The target was a type II toxin-antitoxin system RelE/ParE family toxin from Flavobacteriaceae.

Target sequence: MGFKVLMLREAVVELHVAECYFASKNLSREFLNDFARQLQFLKTTPYSFQVRYRGIRTLNFEQFNYSIHYKVDEEEVVIYRILNQRQNF

Starting nanobody, numbered sequentially along the chain: QVKLQQSGGGLVQPGGSLRLSCAASESISNFKRIGWYRQAPGNQRELVATIYLGDVLYYADSVKGRFTISRDNAKNTVYLQMNNLEPGDTAVYYCNLGRSLTTPSDGSYWGQGTQVTVSS

Structure prediction before any mutation:
């Protein structure tokens, strides 16, 4: 039994911006592969990662300086943001 | 060149359901973005639902909880199940498959469009 993963519009935009940025550096495939690896954790063990505040959890990319900010509700994971860690608020 | 053939629309009463299909001429497993858009007369085309990287879902707020996007890789077909339809869902629906993640403009393919009419 796995979790359904959804993205909010803001996260969709942020993922697109990052994909375009890394495409200019010939790294978009590697970036998206890292994202896909993190998605496997969200689909299977989303509770395993730190809660920061108000139920929001963060999951860091392995090879890129980015984090996925998400919540878990029943069997759904909702990705709120995909942010560069140096610009974490 | 990928060809997309849509089917499944029509006229339905409010509260009814329809299932849209979009059959591709080649494997859909290689597309990074699989989505449905709609356009009502006089309006801009809007994104309804998307599958990214085969697994991650997006739904517009107006359809969340009522619409479900899915796919069958063996049949190279994308589906949109539309439940509890409202008059505001009346539009031409388009499937779109893209090799880039989030932008339909470059390297993407459009179906011919399917009319959905919800009469009150």
């Amino acid at each position: 039994m796995g979790f359904k993963v959804l993205m909010l519009r803001e996260a969709v935009v942020e993922l697109h911006v990052a994909e375009c940025y890394f495409a200019s550096k010939n790294l978009s495939r590697e970036f998206l592969n890292d994202f896909a690896r993190q998605l496997q954790f969200l689909k299977t063990t989303p509770y395993s990662f730190q809660v920061r505040y108000r139920g929001i959890r963060t999951l860091n990319f392995e090879q890129f300086n980015y984090s996925i900010h998400y919540k878990v509700d029943e069997e759904e994971v909702v990705i709120y943001r995909i942010l560069n860690q140096r610009q974490n608020f | 060149q990928v060809k997309l053939q849509q089917s499944g629309g029509g006229l339905v009463q409010p509260g009814g359901s329809l299932r849209l299909s979009c059959a591709a001429s080649e494997s859909i497993s290689n597309f990074k973005r699989i989505g449905w858009y709609r356009q009502a007369p006089g309006n801009q085309r809007e994104l309804v639902a998307t599958i990214y990287l085969g697994d991650v879902l997006y739904y517009a707020d107006s359809v969340k909880g009522r619409f479900t996007i899915s796919r069958d890789n063996a049949k190279n077909t994308v589906y949109l199940q539309m439940n509890n339809l409202e008059p505001g869902d009346t539009a031409v629906y388009y499937c779109n498959l893209g090799r880039s993640l989030t932008t339909p403009s470059d390297g993407s393919y459009w179906g011919q469009g399917t009319q959905v009419t919800v009469s009150s």

All structures and binding effects here were predicted rather than measured, and could be mistaken.

## Variant 1: I28L

Our first edit was I28L, and the predicted verdict was neutral for binding. Neither isoleucine nor leucine at this spot in the binder's CDR1 kept in contact with the target, so the starting design remained the parent.

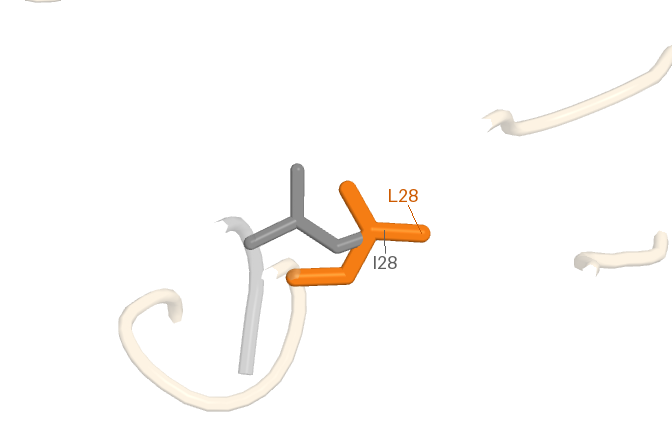
I28L, with no target residue near enough to draw; close-ups show old side chains in gray, new ones in orange and target residues in blue. Only one of the repeated predictions is pictured each time, with dashes for its possible hydrogen bonds; the text counts only contacts that most of the models share.

## Variant 2: K32W + Y58I

Consider K32W + Y58I. Relative to the parent, predicted affinity fell sharply. The binder's Lys32 had rested against target Leu32, and its Tyr58, in CDR2, against target Arg9 and Val12. The variant could not be placed reliably on the target, and either edit might have been responsible.

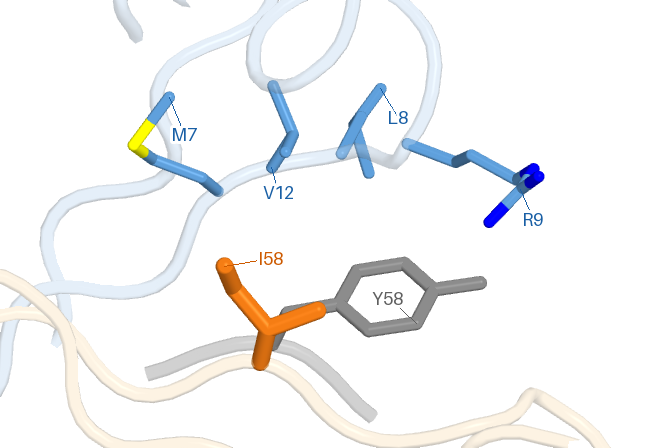
Y58I beside target Met7, Leu8, Arg9 and Val12.

## Variant 3: K32N + P104S

Swapping in K32N + P104S gave a stronger predicted binder. The shorter, uncharged Asn32 only grazed target Leu32, and CDR3 position 104 made no lasting contact before or after. Elsewhere, the binder's Tyr52 gained packing and a hydrogen bond with target His16. The loops may have settled differently, though neither edit could be credited alone. Both went into the new parent.

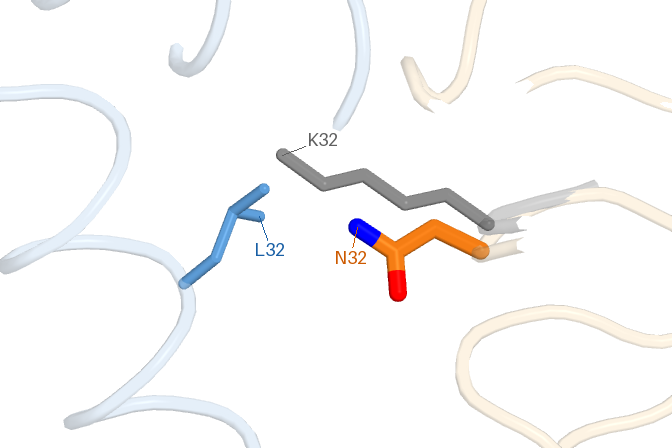
K32N beside target Leu32.

## Variant 4: Y58L

The predicted outcome for Y58L, against this new parent, was a large loss. The binder's Tyr58 had covered target Leu8, Arg9 and Val12, whereas leucine missed Val12. Target His16 also lost its contacts with binder Tyr52 and its hydrogen bond to the backbone of binder Leu101. That suggested the broad tyrosine ring helped seat the neighboring parts of the interface too.

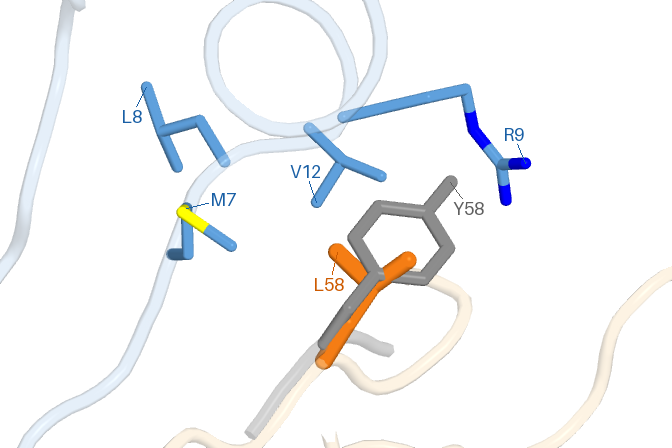
Y58L beside target Met7, Leu8, Arg9 and Val12.

## Variant 5: L57R + Y58S

Next came L57R + Y58S, predicted to be strongly destabilizing for binding. The binder's Leu57 had lain against target Lys4 and Leu6, its backbone hydrogen-bonded to those of Val5 and Met7, as in a beta sheet. No convincing complex emerged. Arginine may have been repelled by Lys4, but losing the Tyr58 ring could have been enough.

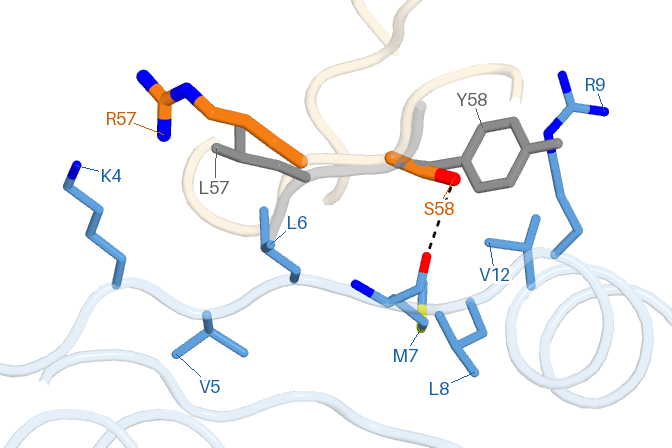
L57R + Y58S along target Lys4 through Arg9, and Val12.

## Variant 6: I28L + N32P

Now take I28L + N32P, which lowered predicted affinity. Binder position 28 again stayed clear of the target, and Pro32 gave up asparagine's faint contact with target Leu32. Since I28L had been neutral earlier, proline was the likelier cause, perhaps because it constrained the CDR1 backbone.

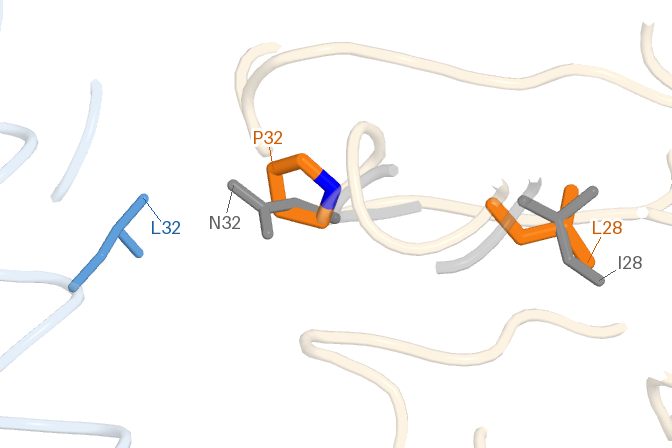
I28L + N32P, with target Leu32.

## Variant 7: D55N + Y58R

With D55N + Y58R, we ended up with a much weaker predicted binder. Asp55, in the binder's CDR2, had formed a salt bridge with target Lys43, which neutral asparagine could not do. Arginine replaced the Tyr58 ring with a positive charge near target Arg9. The binding geometry became uncertain, and both edits were plausible causes.

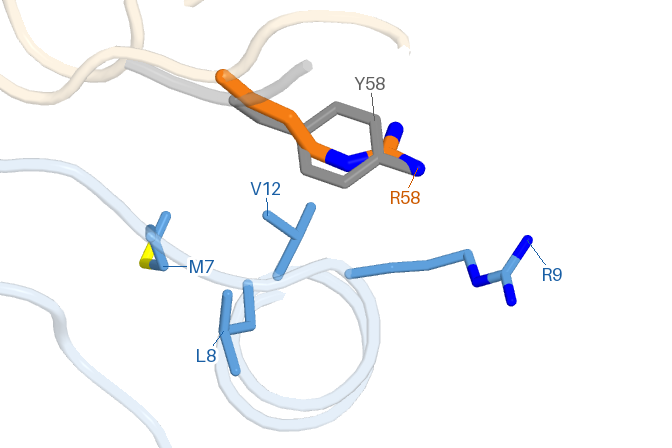
Y58R beside target Met7, Leu8, Arg9 and Val12.

## Variant 8: V56F + L101F

For V56F + L101F, the computed outcome was a heavy loss. The binder's Val56 had nestled among target Val5, Met7 and Leu39. Its Leu101, in CDR3, had touched target Leu15, His16, Glu19 and Leu32, with backbone hydrogen bonds to His16 and Glu19. No dependable arrangement was found. Both edits kept hydrophobic character, so I would suspect excess bulk at one or both sites.

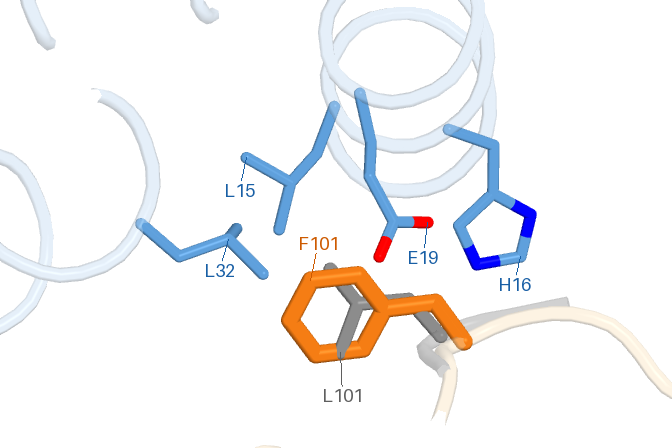
L101F, laid onto the parent's pose, with target Leu15, His16, Glu19 and Leu32.

## Variant 9: Y58R + L101R

The predicted verdict on Y58R + L101R was severely destabilizing. Arginine might seem a good partner for target Glu19, but at binder position 101 it also put charge where leucine had met target Leu15 and Leu32. The modelled complex was unreliable, and with Tyr58 gone as well, L101R could not be judged separately.

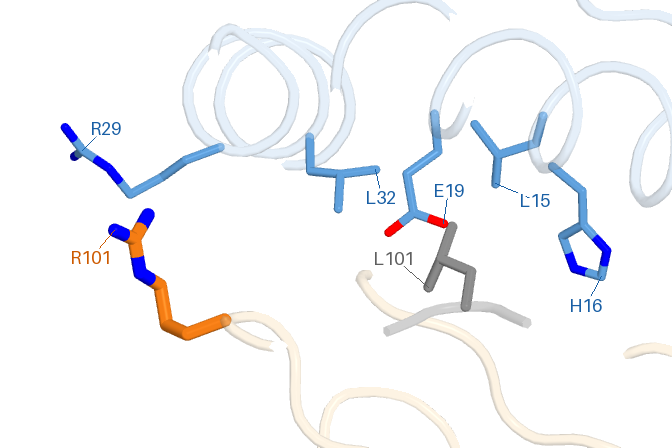
L101R, laid onto the parent's pose, with target Leu15, His16, Glu19, Arg29 and Leu32.

## Variant 10: N32E + Y59K

Consider N32E + Y59K, for which expected affinity dropped steeply. The binder's Asn32 had brushed target Leu32, and its Tyr59 had leaned on target Leu6. The variant found no clear resting place. Each edit put a charge beside a leucine, a likely mismatch, though their effects could not be separated.

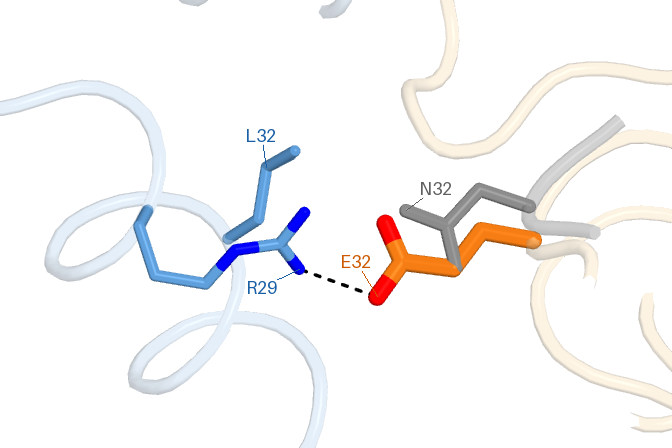
N32E near target Arg29 and Leu32.

## Variant 11: D55Y + Y58K

Putting in D55Y + Y58K left the binder far weaker in the prediction. The pair removed both the acid that paired with target Lys43 and the ring that covered target Leu8, Arg9 and Val12. No trustworthy binding mode remained, so a tyrosine at binder position 55 apparently did not make up for those losses.

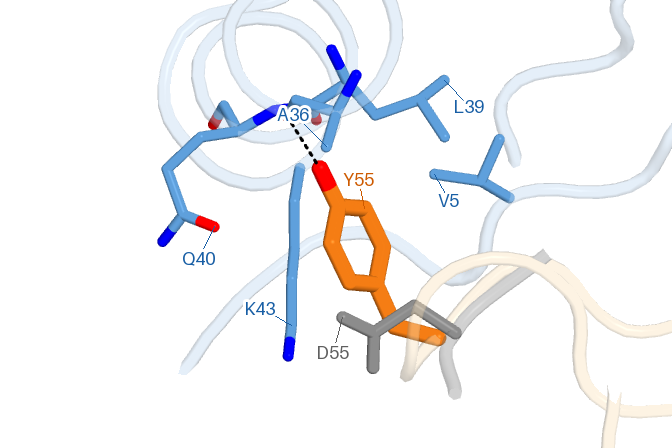
D55Y with target Val5, Ala36, Leu39, Gln40 and Lys43.

## Variant 12: L53V

The predicted outcome for L53V was a gain. In the binder's CDR2, Leu53 had touched target Phe35, and the shorter valine reached both Phe35 and Leu32. Binder Asn32 now sat more firmly on target Leu32, and binder Val56 picked up Phe35, while Asp55 lost its packing against target Lys43. A smaller hydrophobic side chain probably let the loop settle closer to this helix. This variant became the parent.

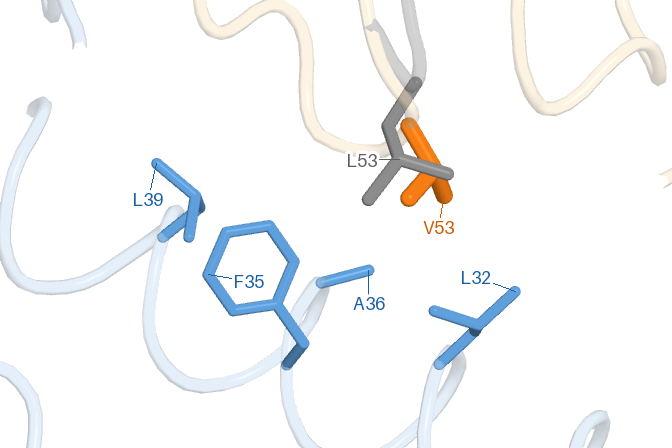
L53V with target Leu32, Phe35, Ala36 and Leu39.

## Variant 13: V56A + T102N

Then came V56A + T102N, computed to be stabilizing for binding. The binder's Ala56 kept target Met7, Phe35 and Leu39 but let go of Val5 and Leu6. In CDR3, Thr102 had skimmed target His16, and asparagine made no persistent contact. Meanwhile, binder Tyr52 gained target Leu15. Trimming position 56 may have eased a tight fit, though T102N could also have contributed. Both edits were carried forward.

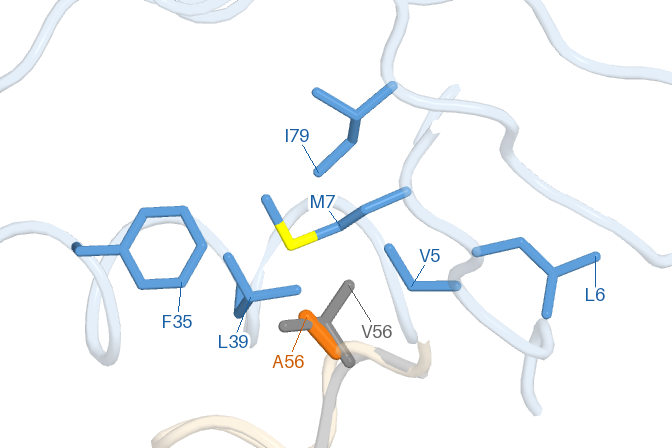
V56A with target Val5, Leu6, Met7, Phe35, Leu39 and Ile79.

## Variant 14: Y58M

Take Y58M, which reduced predicted affinity relative to the parent. Methionine still reached target Arg9 and Val12, but not Leu8. Binder Tyr52 lost its packing with target Met7 and Leu15 and its hydrogen bond to His16, which a gained hydrogen bond from the binder's Leu101 backbone to target Glu19 did not offset. As with leucine, a hydrophobic chain seemed unable to support Tyr52 the way the ring had.

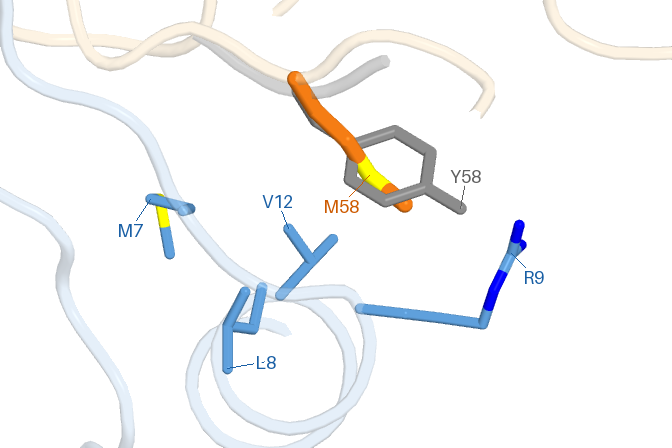
Y58M beside target Met7, Leu8, Arg9 and Val12.

## Variant 15: S100L

Swapping in S100L left predicted binding about where it had been. Ser100, in the binder's CDR3, had only brushed target Glu19, and leucine made similarly glancing contact with target Glu19 and Ser28. These polar neighbors presumably offered little for a leucine to bury against. The parent stayed unchanged.

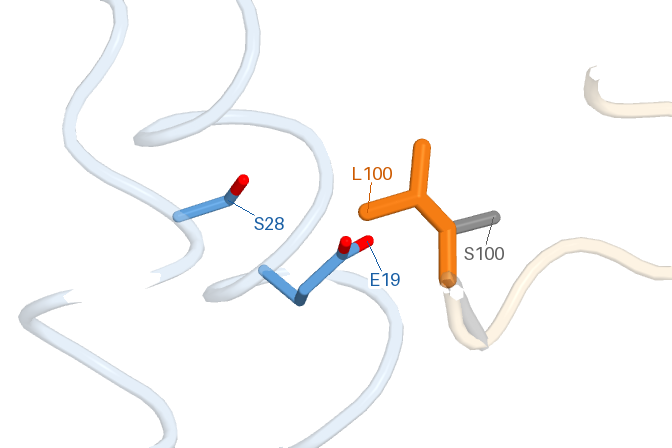
S100L near target Glu19 and Ser28.

## Variant 16: V53W + A56I

For V53W + A56I, the predicted result was a major loss. In the parent, the binder's Val53 touched target Leu32, and its Ala56 fitted against target Met7, Phe35 and Leu39. With both enlarged, the complex could no longer be modelled with confidence. Crowding was a reasonable explanation, although we could not tell at which site.

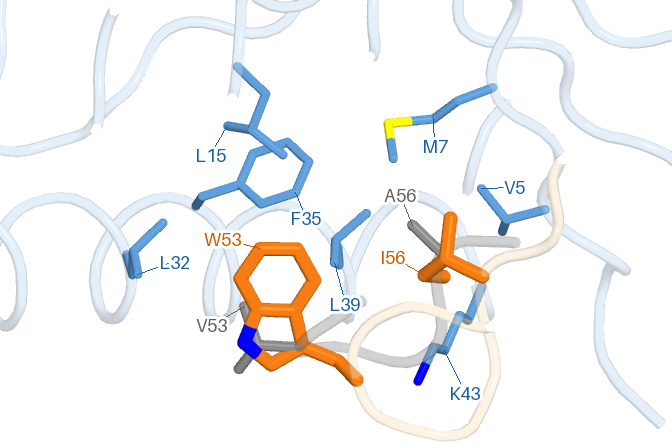
V53W + A56I with target Val5, Met7, Leu15, Leu32, Phe35, Leu39 and Lys43.

## Variant 17: G54R + A56F

The verdict on G54R + A56F was a strong predicted destabilization. The binder's Gly54 had passed lightly over target Ala36, Leu39, Gln40 and Lys43. Arginine added bulk and a positive charge near that lysine, while phenylalanine had to fit where Ala56 had sat. No credible placement resulted, and either edit might have pushed CDR2 away.

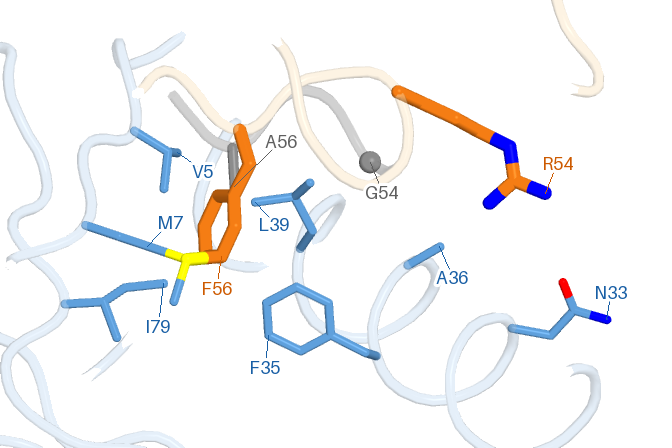
G54R + A56F with target Val5, Met7, Asn33, Phe35, Ala36, Leu39 and Ile79.

## Variant 18: Y52Q

Consider Y52Q, which lowered predicted affinity greatly. The binder's Tyr52 had spanned target Met7, Val12, Leu15 and His16, and hydrogen-bonded to His16. Glutamine retained only Met7, and binder Ala56 lost target Leu39. Glutamine can form hydrogen bonds too, but it apparently lacked the reach and flat surface this site needed.

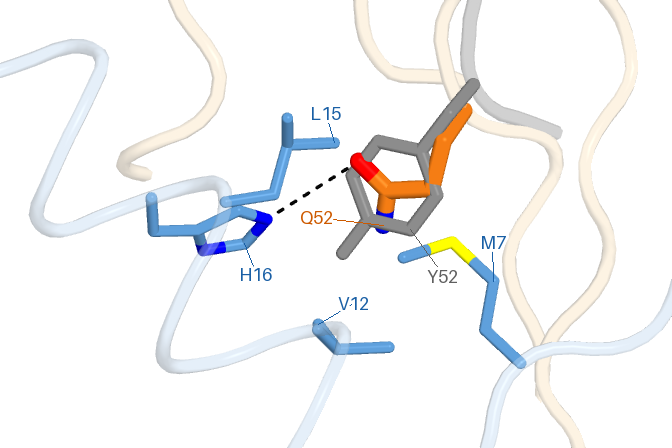
Y52Q with target Met7, Val12, Leu15 and His16.

## What this target favored

The best design was variant 13, carrying K32N + L53V + V56A + T102N + P104S, and its predicted binding was far better than that of the starting nanobody.

Final sequence: QVKLQQSGGGLVQPGGSLRLSCAASESISNFNRIGWYRQAPGNQRELVATIYVGDALYYADSVKGRFTISRDNAKNTVYLQMNNLEPGDTAVYYCNLGRSLNTSSDGSYWGQGTQVTVSS

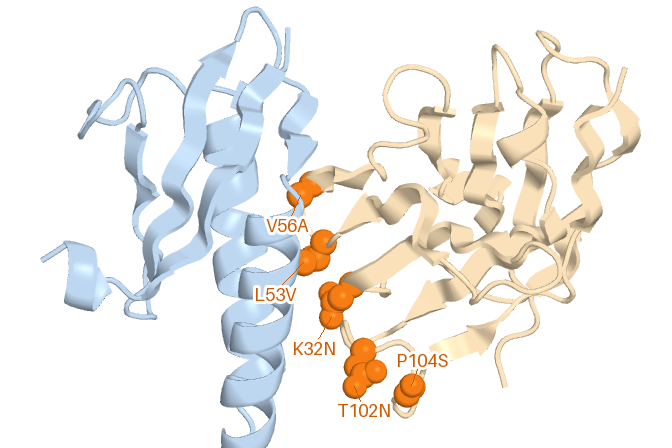
The whole final complex, with the target in pale blue, the binder in pale orange and side chains that differ from the start as orange spheres.

So what did the predictions favor? CDR2 carried most of the interface. The clearest preferences were for tyrosine at binder position 52, spanning target Met7, Val12, Leu15 and His16, and at 58, covering target Leu8, Arg9 and Val12. Between them, small hydrophobic residues did best: Val53 against target Leu32, and Ala56 against target Met7, Phe35 and Leu39, though alanine arrived with a second edit.

The favored design also kept Leu57 pairing its backbone with the target's strand, Tyr59 on target Leu6, Asp55 opposite target Lys43, and Leu101 against target Leu15, His16, Glu19 and Leu32. These were only ever changed in pairs of edits, so their individual importance was less certain. Asparagine suited binder position 32, while leucine at 28 or 100 made little difference.

The predictions argued most directly against replacing Tyr52 or Tyr58. More tentatively, they disfavored bulk at binder positions 53, 54 and 56, proline at 32, and new charges against the target's hydrophobic surface.